# Shaping a nanobody against a clostridial helix-turn-helix protein

Here is our target, a helix-turn-helix domain protein from Clostridium: MKVKIARIKKGLTQTEMRKKLKEEYSVGMSPNKIVAIEKGDYTRLRYCEMIAISKALETPVQELFF

And here is the starting binder, a nanobody: QVQLVESGGGSVQAGGSLRLSCAASGNTYSLNIMGWFRQGPGKEREGVASITISDGKAYYTDSVKGRFTISQDNAKNTIYLQMNSLKPEDTAMYFCAGPARRPYYRYRNFDPFYWGRGTQVTVSS

Backbone model:
Amino acid sequence: MKVKIARIKKGLTQTEMRKKLKEEYSVGMSPNKIVAIEKGDYTRLRYCEMIAISKALETPVQELFF
Amino acid sequence: QVQLVESGGGSVQAGGSLRLSCAASGNTYSLNIMGWFRQGPGKEREGVASITISDGKAYYTDSVKGRFTISQDNAKNTIYLQMNSLKPEDTAMYFCAGPARRPYYRYRNFDPFYWGRGTQVTVSS
Repeated sequence: MKVKIARIKKGLTQTEMRKKLKEEYSVGMSPNKIVAIEKGDYTRLRYCEMIAISKALETPVQELFF
Repeated sequence: QVQLVESGGGSVQAGGSLRLSCAASGNTYSLNIMGWFRQGPGKEREGVASITISDGKAYYTDSVKGRFTISQDNAKNTIYLQMNSLKPEDTAMYFCAGPARRPYYRYRNFDPFYWGRGTQVTVSS
């Protein structure tokens, strides 16, 4: 999954990504939601979360989610 | 609410072409990015191509680069997927999709990811 690959390329664990999202972008995200997003389940994905993930992973939204 | 309706699917022989359309209706100003996903038999849904509505910037997954082209007609609230040099592995249900964006930042609570019902593309060898 492209989100997972991008996270790994940045050298981040899921826990570190969640911390970065909360501290730098004021986006709280549960461990289960990160797992779901990395499996391509976007049913609970908010627009602000999508943007924050894109910024945290320095990867365009289109490359991550499409 | 936004409704997405795909059309243009069908059966073609390998090497052939098809053009898919996705018409958006309803509160369409909330769509910033639209694109195509596909799901083949026994496979997970995957992204294929997307376009940013405001500037037309397109992105493609590696397996379709050079063969597929995404485009838009904003006057008709429609995006297209031109699929050339089709291969049997392109056989899938193709879905139009996109995240909605509300225009007012104070109301960024829940912005669903909208999906169409899909159109079948079958490529025979």

The site we are looking at combines helical target residues (Tyr47, Cys48, Met50, Ile51, Val61, Gln62 and Phe65) with residues in loops (Tyr42, Leu45, Arg46 and Phe66). Numbering runs sequentially along each chain and follows no antibody scheme.

Every structure and every effect here comes from comparing computed models, and nothing is measured. Each round modifies the best design so far, which we call the reference, and replacements carry forward only if they improve on it.

## Round 1: A58N + D111Y

We begin by changing the binder at Ala58 in CDR2 and Asp111 in CDR3. The starting design has no reliable placement on the target, so their contacts are unknown. What follows for predicted binding is no net effect. The variant's placement is also uncertain, leaving nothing to interpret.

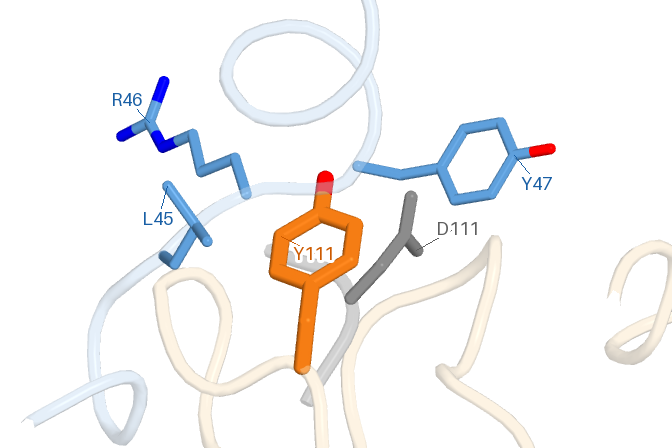
D111Y near target Leu45, Arg46 and Tyr47, with the old side chain gray, the new one orange and target residues blue. These views use one predicted model apiece and draw its polar contacts as dashes; the discussion ignores those that don't recur across predictions.

## Round 2: G35L + R101W

Still without known contacts, we replace the binder's Gly35 in CDR1 and Arg101 in CDR3. Following these replacements, the target is predicted to be bound worse than by the reference. No dependable pose emerges to tell us why, and we keep the starting design.

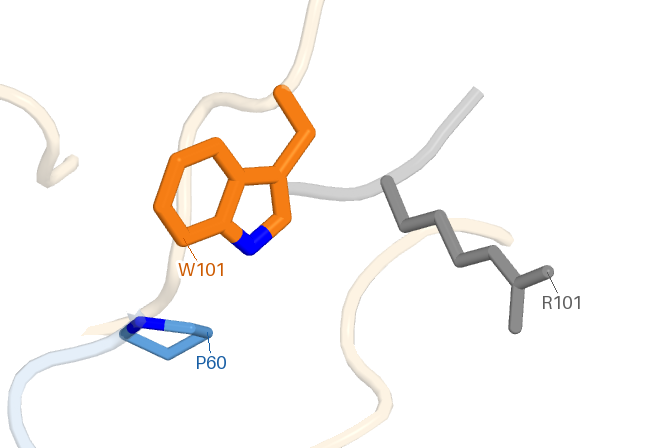
R101W near target Pro60, with the old binder laid onto the new pose.

## Round 3: N32W + P99L

Now the binder's Asn32 in CDR1 and Pro99 in CDR3, neither with established partners, give way to larger hydrophobic residues. Predicted target engagement is greatly improved relative to the reference.

A well-defined pose appears. Trp32 rests against target Ile51 and Val61, and Leu99 against target Met50 and Phe66. Burying these nonpolar side chains plausibly anchors the complex, though we cannot divide the credit between the replacements. Both carry forward in the new reference.

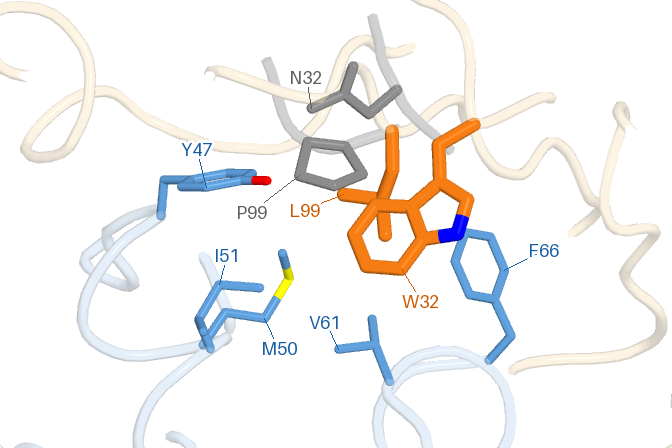
P99L and N32W with target Tyr47, Met50, Ile51, Val61 and Phe66.

## Round 4: D111S + P112I

In CDR3, Asp111 only grazes target Leu45, while Pro112 nestles among target Leu45, Arg46, Tyr47 and Met50. Looking at serine and isoleucine here, the predicted binding verdict is unfavorable.

Ser111 finds no stable partner, and Ile112 keeps the proline's contacts except target Arg46. Although the binder gains some packing through Trp32 and Ser50, CDR3 loses backbone hydrogen bonds to target Tyr47 and Cys48. Proline's rigid ring may help hold the loop in register.

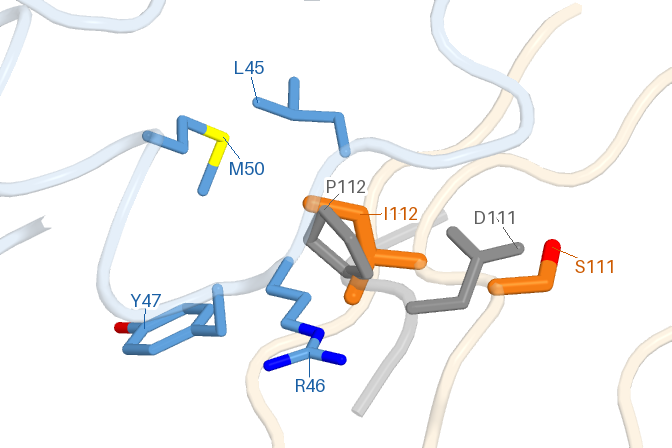
P112I and D111S with target Leu45, Arg46, Tyr47 and Met50.

## Round 5: S50M + F113W

Ser50 in CDR2 hydrogen-bonds to target Gln62 and touches target Phe66. Phe113 in CDR3 lies against target Tyr42 and Phe66. If both grow larger, the complex is expected to form far less readily. The pose becomes unreliable, so crowding near target Phe66 is only a guess.

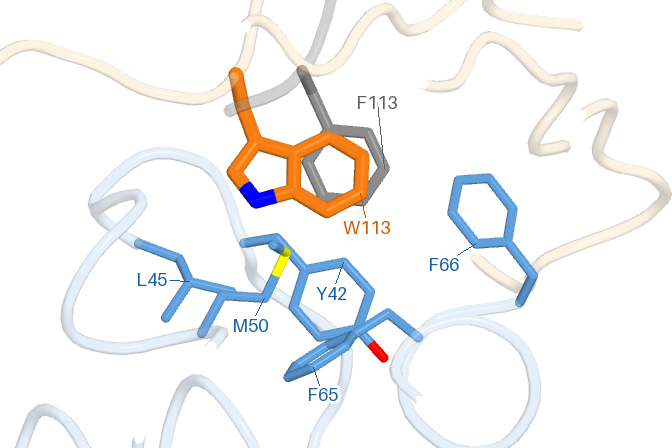
F113W with target Tyr42, Leu45, Met50, Phe65 and Phe66.

## Round 6: S50V + N109H

The binder is changed again at Ser50, the partner of target Gln62, and at CDR3's Asn109, which skims target Arg46 and Cys48. What follows for predicted binding is severe impairment. The model no longer settles on a placement. Valine lacks serine's hydrogen-bonding hydroxyl, a possible cause, though the histidine may contribute.

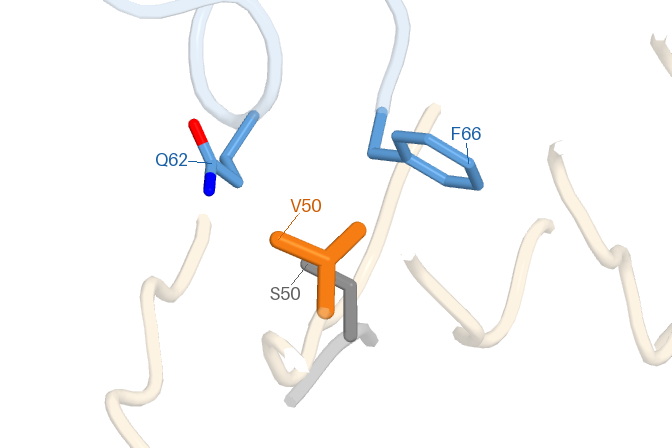
S50V with target Gln62 and Phe66.

## Round 7: Y59P + R102P

Tyr59 in CDR2 leans on target Gln62 and Glu63. Arg102 in CDR3 meets target Tyr47 through packing and a backbone hydrogen bond. Following their replacement by prolines, the target is predicted to be bound better than by the reference.

Pro59 still touches target Gln62, and Pro102 target Tyr47. The binder's Trp32 and Tyr107 now reach that tyrosine too, with Tyr107 also meeting target Cys48. Backbone hydrogen bonds from binder positions 50, 102 and 108 disappear. Perhaps stiffer loops and fuller burial of the tyrosine outweigh those losses. Both prolines join Trp32 and Leu99 in the reference.

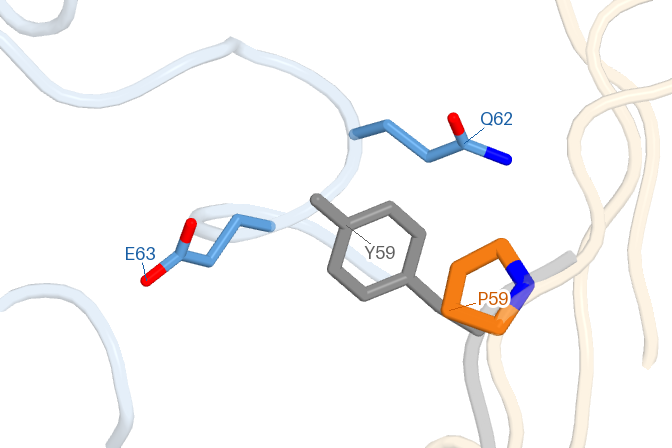
Y59P with target Gln62 and Glu63.

## Round 8: W32I + F110I

Next, two binder aromatics become isoleucine. Trp32 spans target Tyr47, Ile51 and Val61, while Phe110 in CDR3 lies against target Tyr47 and pairs with it backbone to backbone. Modelled target engagement is reduced relative to the reference.

Ile32 merely brushes target Tyr47, and Ile110 moves to target Arg44 and Arg46. The binder's Tyr107 and Arg108 make new backbone hydrogen bonds, suggesting a shifted loop that does not compensate for the lost aromatic packing.

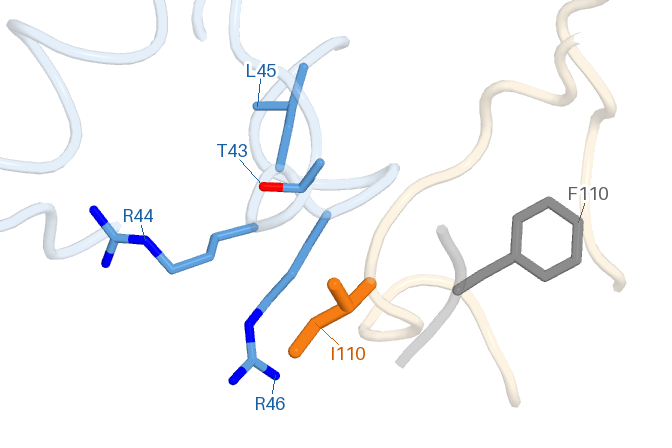
F110I with target Thr43, Arg44, Leu45 and Arg46, the old binder laid onto the new pose.

## Round 9: I33L + L99W

Ile33 in CDR1 contacts target Gln62 and Phe66, and the binder's Leu99 sits against target Met50 and Phe66. Looking at these replacements, the computed binding verdict is strongly unfavorable.

Trp99 adds target Phe65 to its partners, but Leu33 loses target Phe66, and the binder's Trp32 leaves target Tyr47 and Ile51. The bulky new ring may gain its contact by prying its neighbors away.

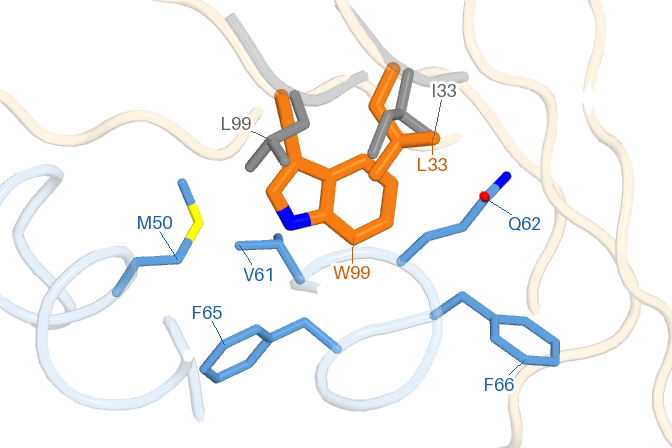
L99W and I33L with target Met50, Val61, Gln62, Phe65 and Phe66.

## Round 10: R101K + F110P

In CDR3, Arg101 hardly reaches target Tyr47, whereas Phe110 holds it by packing and backbone pairing. If they become lysine and proline, the complex is predicted to form less readily.

Lys101 remains peripheral. Pro110 moves to target Arg44, and the loop's hydrogen bonds rearrange as in round 8. Proline offers neither an aromatic ring nor a backbone NH, which may explain the lost grip.

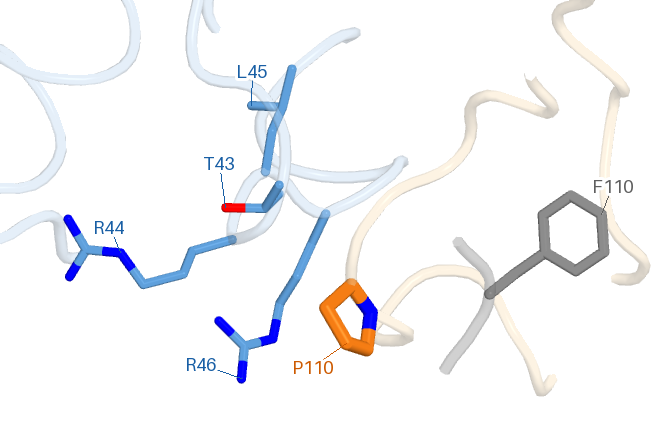
F110P with target Thr43, Arg44, Leu45 and Arg46, the old binder laid onto the new pose.

## Round 11: L99W + D111G

The binder is changed at Leu99, which meets target Met50 and Phe66, and at Asp111, on the fringe of target Leu45 and Arg46. What follows for predicted binding is a large impairment, with no trustworthy pose. Tryptophan at 99 has now fared badly alongside different replacements, hinting at a size limit, although glycine could also loosen CDR3.

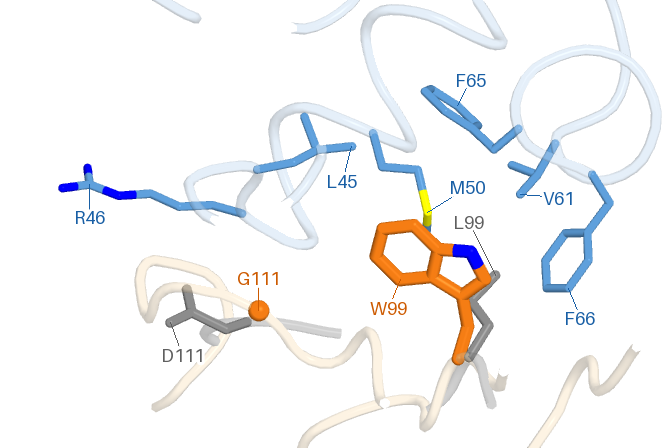
L99W and D111G with target Leu45, Arg46, Met50, Val61, Phe65 and Phe66.

## Round 12: I51S + A100Y

The binder's own Ile51, in CDR2, lightly touches target Gln62, and Ala100 in CDR3 just reaches target Tyr47. Following their replacement, the target is expected to be bound far worse than by the reference. The pose is uncertain, and such faint original contacts do not explain the drop.

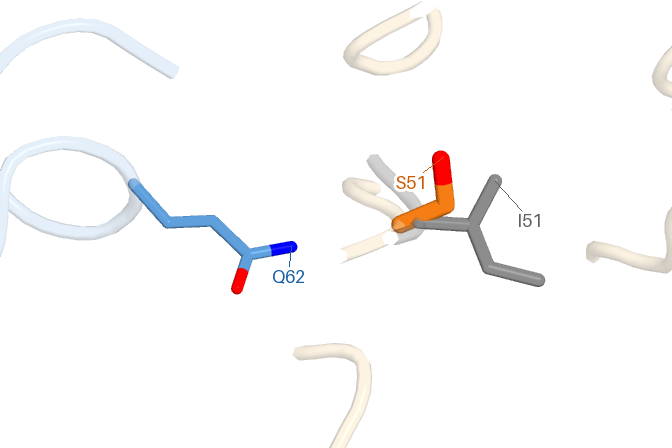
I51S with target Gln62, the variant laid onto the reference pose.

## Round 13: F110E + F113W

The binder's Phe110 holds target Tyr47, and its Phe113 fits among target Tyr42, Leu45, Phe65 and Phe66. With glutamate and tryptophan there, predicted engagement is reduced relative to the reference.

Glu110 preserves the backbone pairing but loses the packing, and Trp113 gives up target Leu45. The binder's Tyr107 gains a backbone hydrogen bond to target Cys48, apparently too little to offset the poorer nonpolar fit.

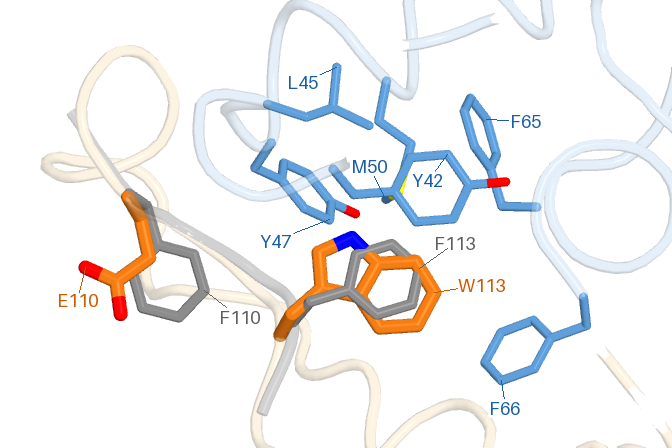
F113W and F110E with target Tyr42, Leu45, Tyr47, Met50, Phe65 and Phe66.

## Round 14: L99I + F110W

We return to the binder's Leu99, against target Met50 and Phe66, and its Phe110, against target Tyr47. Looking at isoleucine and tryptophan here, the predicted binding verdict is neutral.

Both new residues reproduce the old contacts, backbone pairing included. These positions seem to tolerate some exchange of like for like. With no gain, the reference stays.

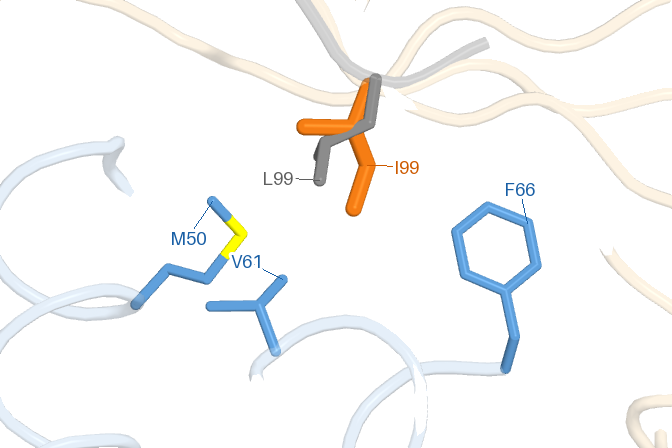
L99I with target Met50, Val61 and Phe66.

## Round 15: R108K + P112S

In CDR3, Arg108 brushes target Arg46 and Cys48, while Pro112 presses against target Arg46, Tyr47 and Met50. If the binder undergoes these replacements, its complex is expected to form less readily.

Lys108 behaves much like the arginine. Ser112 retains only target Tyr47, and neighboring Phe113 loses target Leu45. Trading a rigid nonpolar ring for a small polar group is the likelier cause.

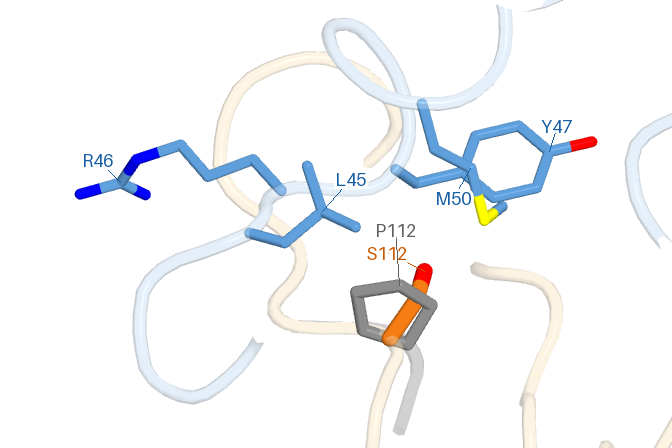
P112S with target Leu45, Arg46, Tyr47 and Met50.

## Round 16: G35L + F110Y

The binder is changed at Gly35, just within reach of target Phe66, and at Phe110, the partner of target Tyr47. What follows for modelled binding is severe impairment, and the placement becomes unclear.

Since position 110 accepts tryptophan, suspicion falls on Leu35, which may fill space that target Phe66 needs. Neither replacement is tested alone, however.

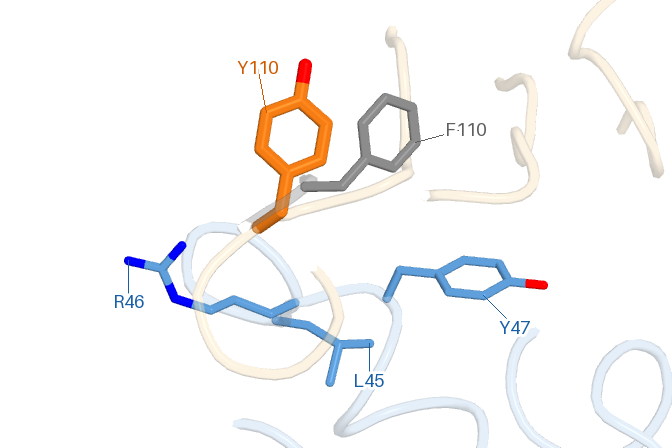
F110Y with target Leu45, Arg46 and Tyr47, the variant laid onto the reference pose.

## Round 17: T52V + P112E

Thr52 in CDR2 hydrogen-bonds to target Gln62, and the binder's Pro112 contacts target Arg46, Tyr47 and Met50. Following these replacements, the target is predicted to be bound far worse than by the reference.

Val52, lacking a hydroxyl, loses the hydrogen bond. Glu112 only grazes target Leu45, and the binder's Phe110 lets go of target Tyr47. The damage probably comes from disturbing the polar and nonpolar parts of the interface together.

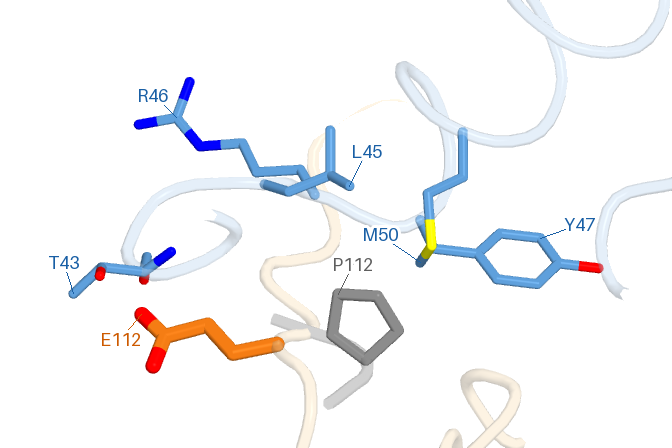
P112E with target Thr43, Leu45, Arg46, Tyr47 and Met50.

## Round 18: S50Y + A97K

The binder's Ser50 hydrogen-bonds to target Gln62 and touches target Phe66, which Ala97 in CDR3 scarcely reaches. With tyrosine and lysine in their places, computed engagement is reduced relative to the reference.

Tyr50 contacts both of serine's partners without the hydrogen bond. Lys97 bonds to the backbone of target Phe65 and lies along target Phe66, but the binder's Lys57 and Pro59 lose target Gln62. Unsettling CDR2 seems to cost more than the lysine adds.

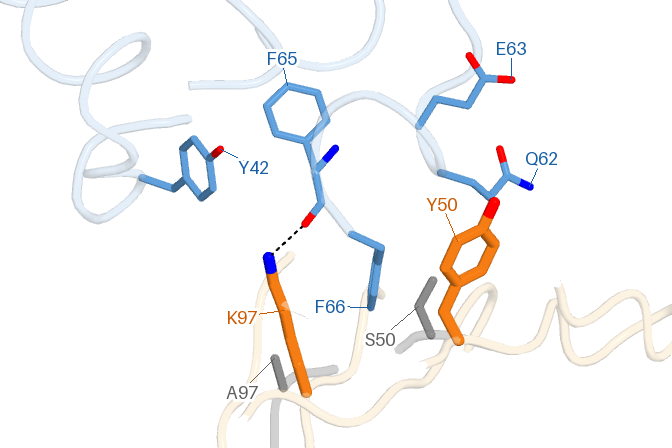
S50Y and A97K with target Tyr42, Gln62, Glu63, Phe65 and Phe66.

## Round 19: P102V + F113W

In CDR3, Pro102 rests on target Tyr47, and Phe113 on target Tyr42, Leu45, Phe65 and Phe66. Looking at these replacements, the predicted binding verdict is strongly unfavorable.

Val102 still meets target Tyr47, but the binder's Trp32 and Phe110 stop packing against it, and Trp113 again misses target Leu45. A looser loop, an oversized ring or both may be responsible.

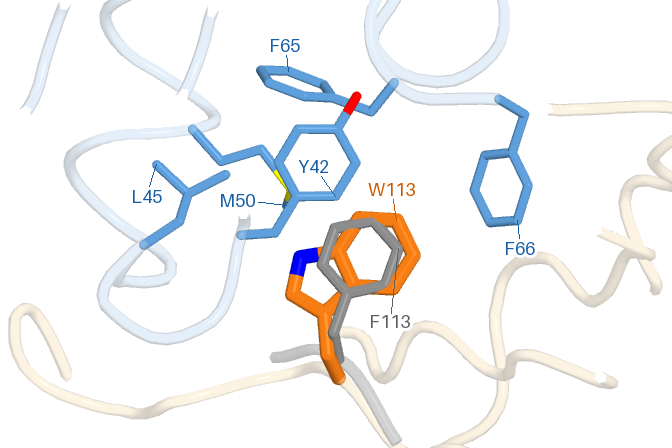
F113W with target Tyr42, Leu45, Met50, Phe65 and Phe66.

## What this target wants from a binder

The best design overall comes from round 7 and carries N32W + Y59P + P99L + R102P. Its interface is confidently modelled, and it is predicted to bind far better than the start.

Here is its sequence: QVQLVESGGGSVQAGGSLRLSCAASGNTYSLWIMGWFRQGPGKEREGVASITISDGKAPYTDSVKGRFTISQDNAKNTIYLQMNSLKPEDTAMYFCAGLARPPYYRYRNFDPFYWGRGTQVTVSS

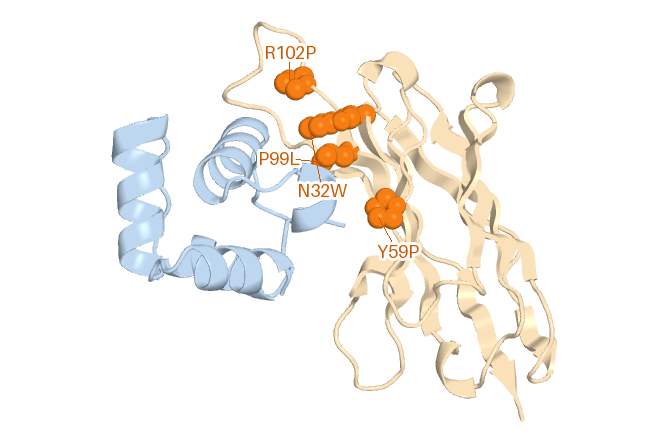
The whole final complex, with the target pale blue, the binder pale orange and side chains that differ from the start as orange spheres.

Because replacements always come in pairs, our lessons about single positions are inferences. First, the predictions favor hydrophobic side chains of the right size. That means tryptophan at binder position 32 over target Tyr47, Ile51 and Val61, and leucine or isoleucine at 99 against target Met50 and Phe66. The binder's Phe113 suits the cluster of target Tyr42, Leu45, Phe65 and Phe66, while its Ile33 and framework Phe37 help enclose that last ring.

Second, they favor a CDR3 shaped around target Tyr47, with prolines at 102 and 112, tyrosine at 107, and phenylalanine or tryptophan at 110 combining packing with backbone pairing. Third, they favor small hydroxyl side chains at binder positions 50 and 52 to hydrogen-bond with target Gln62, supported in CDR2 by Pro59 and the backbone of Lys57.

The predictions argue against tryptophan at binder positions 99 and 113, leucine at 35 and bulkier residues at 50. They also discourage giving up Pro112 or the aromatic ring at 110, even when new contacts appear elsewhere.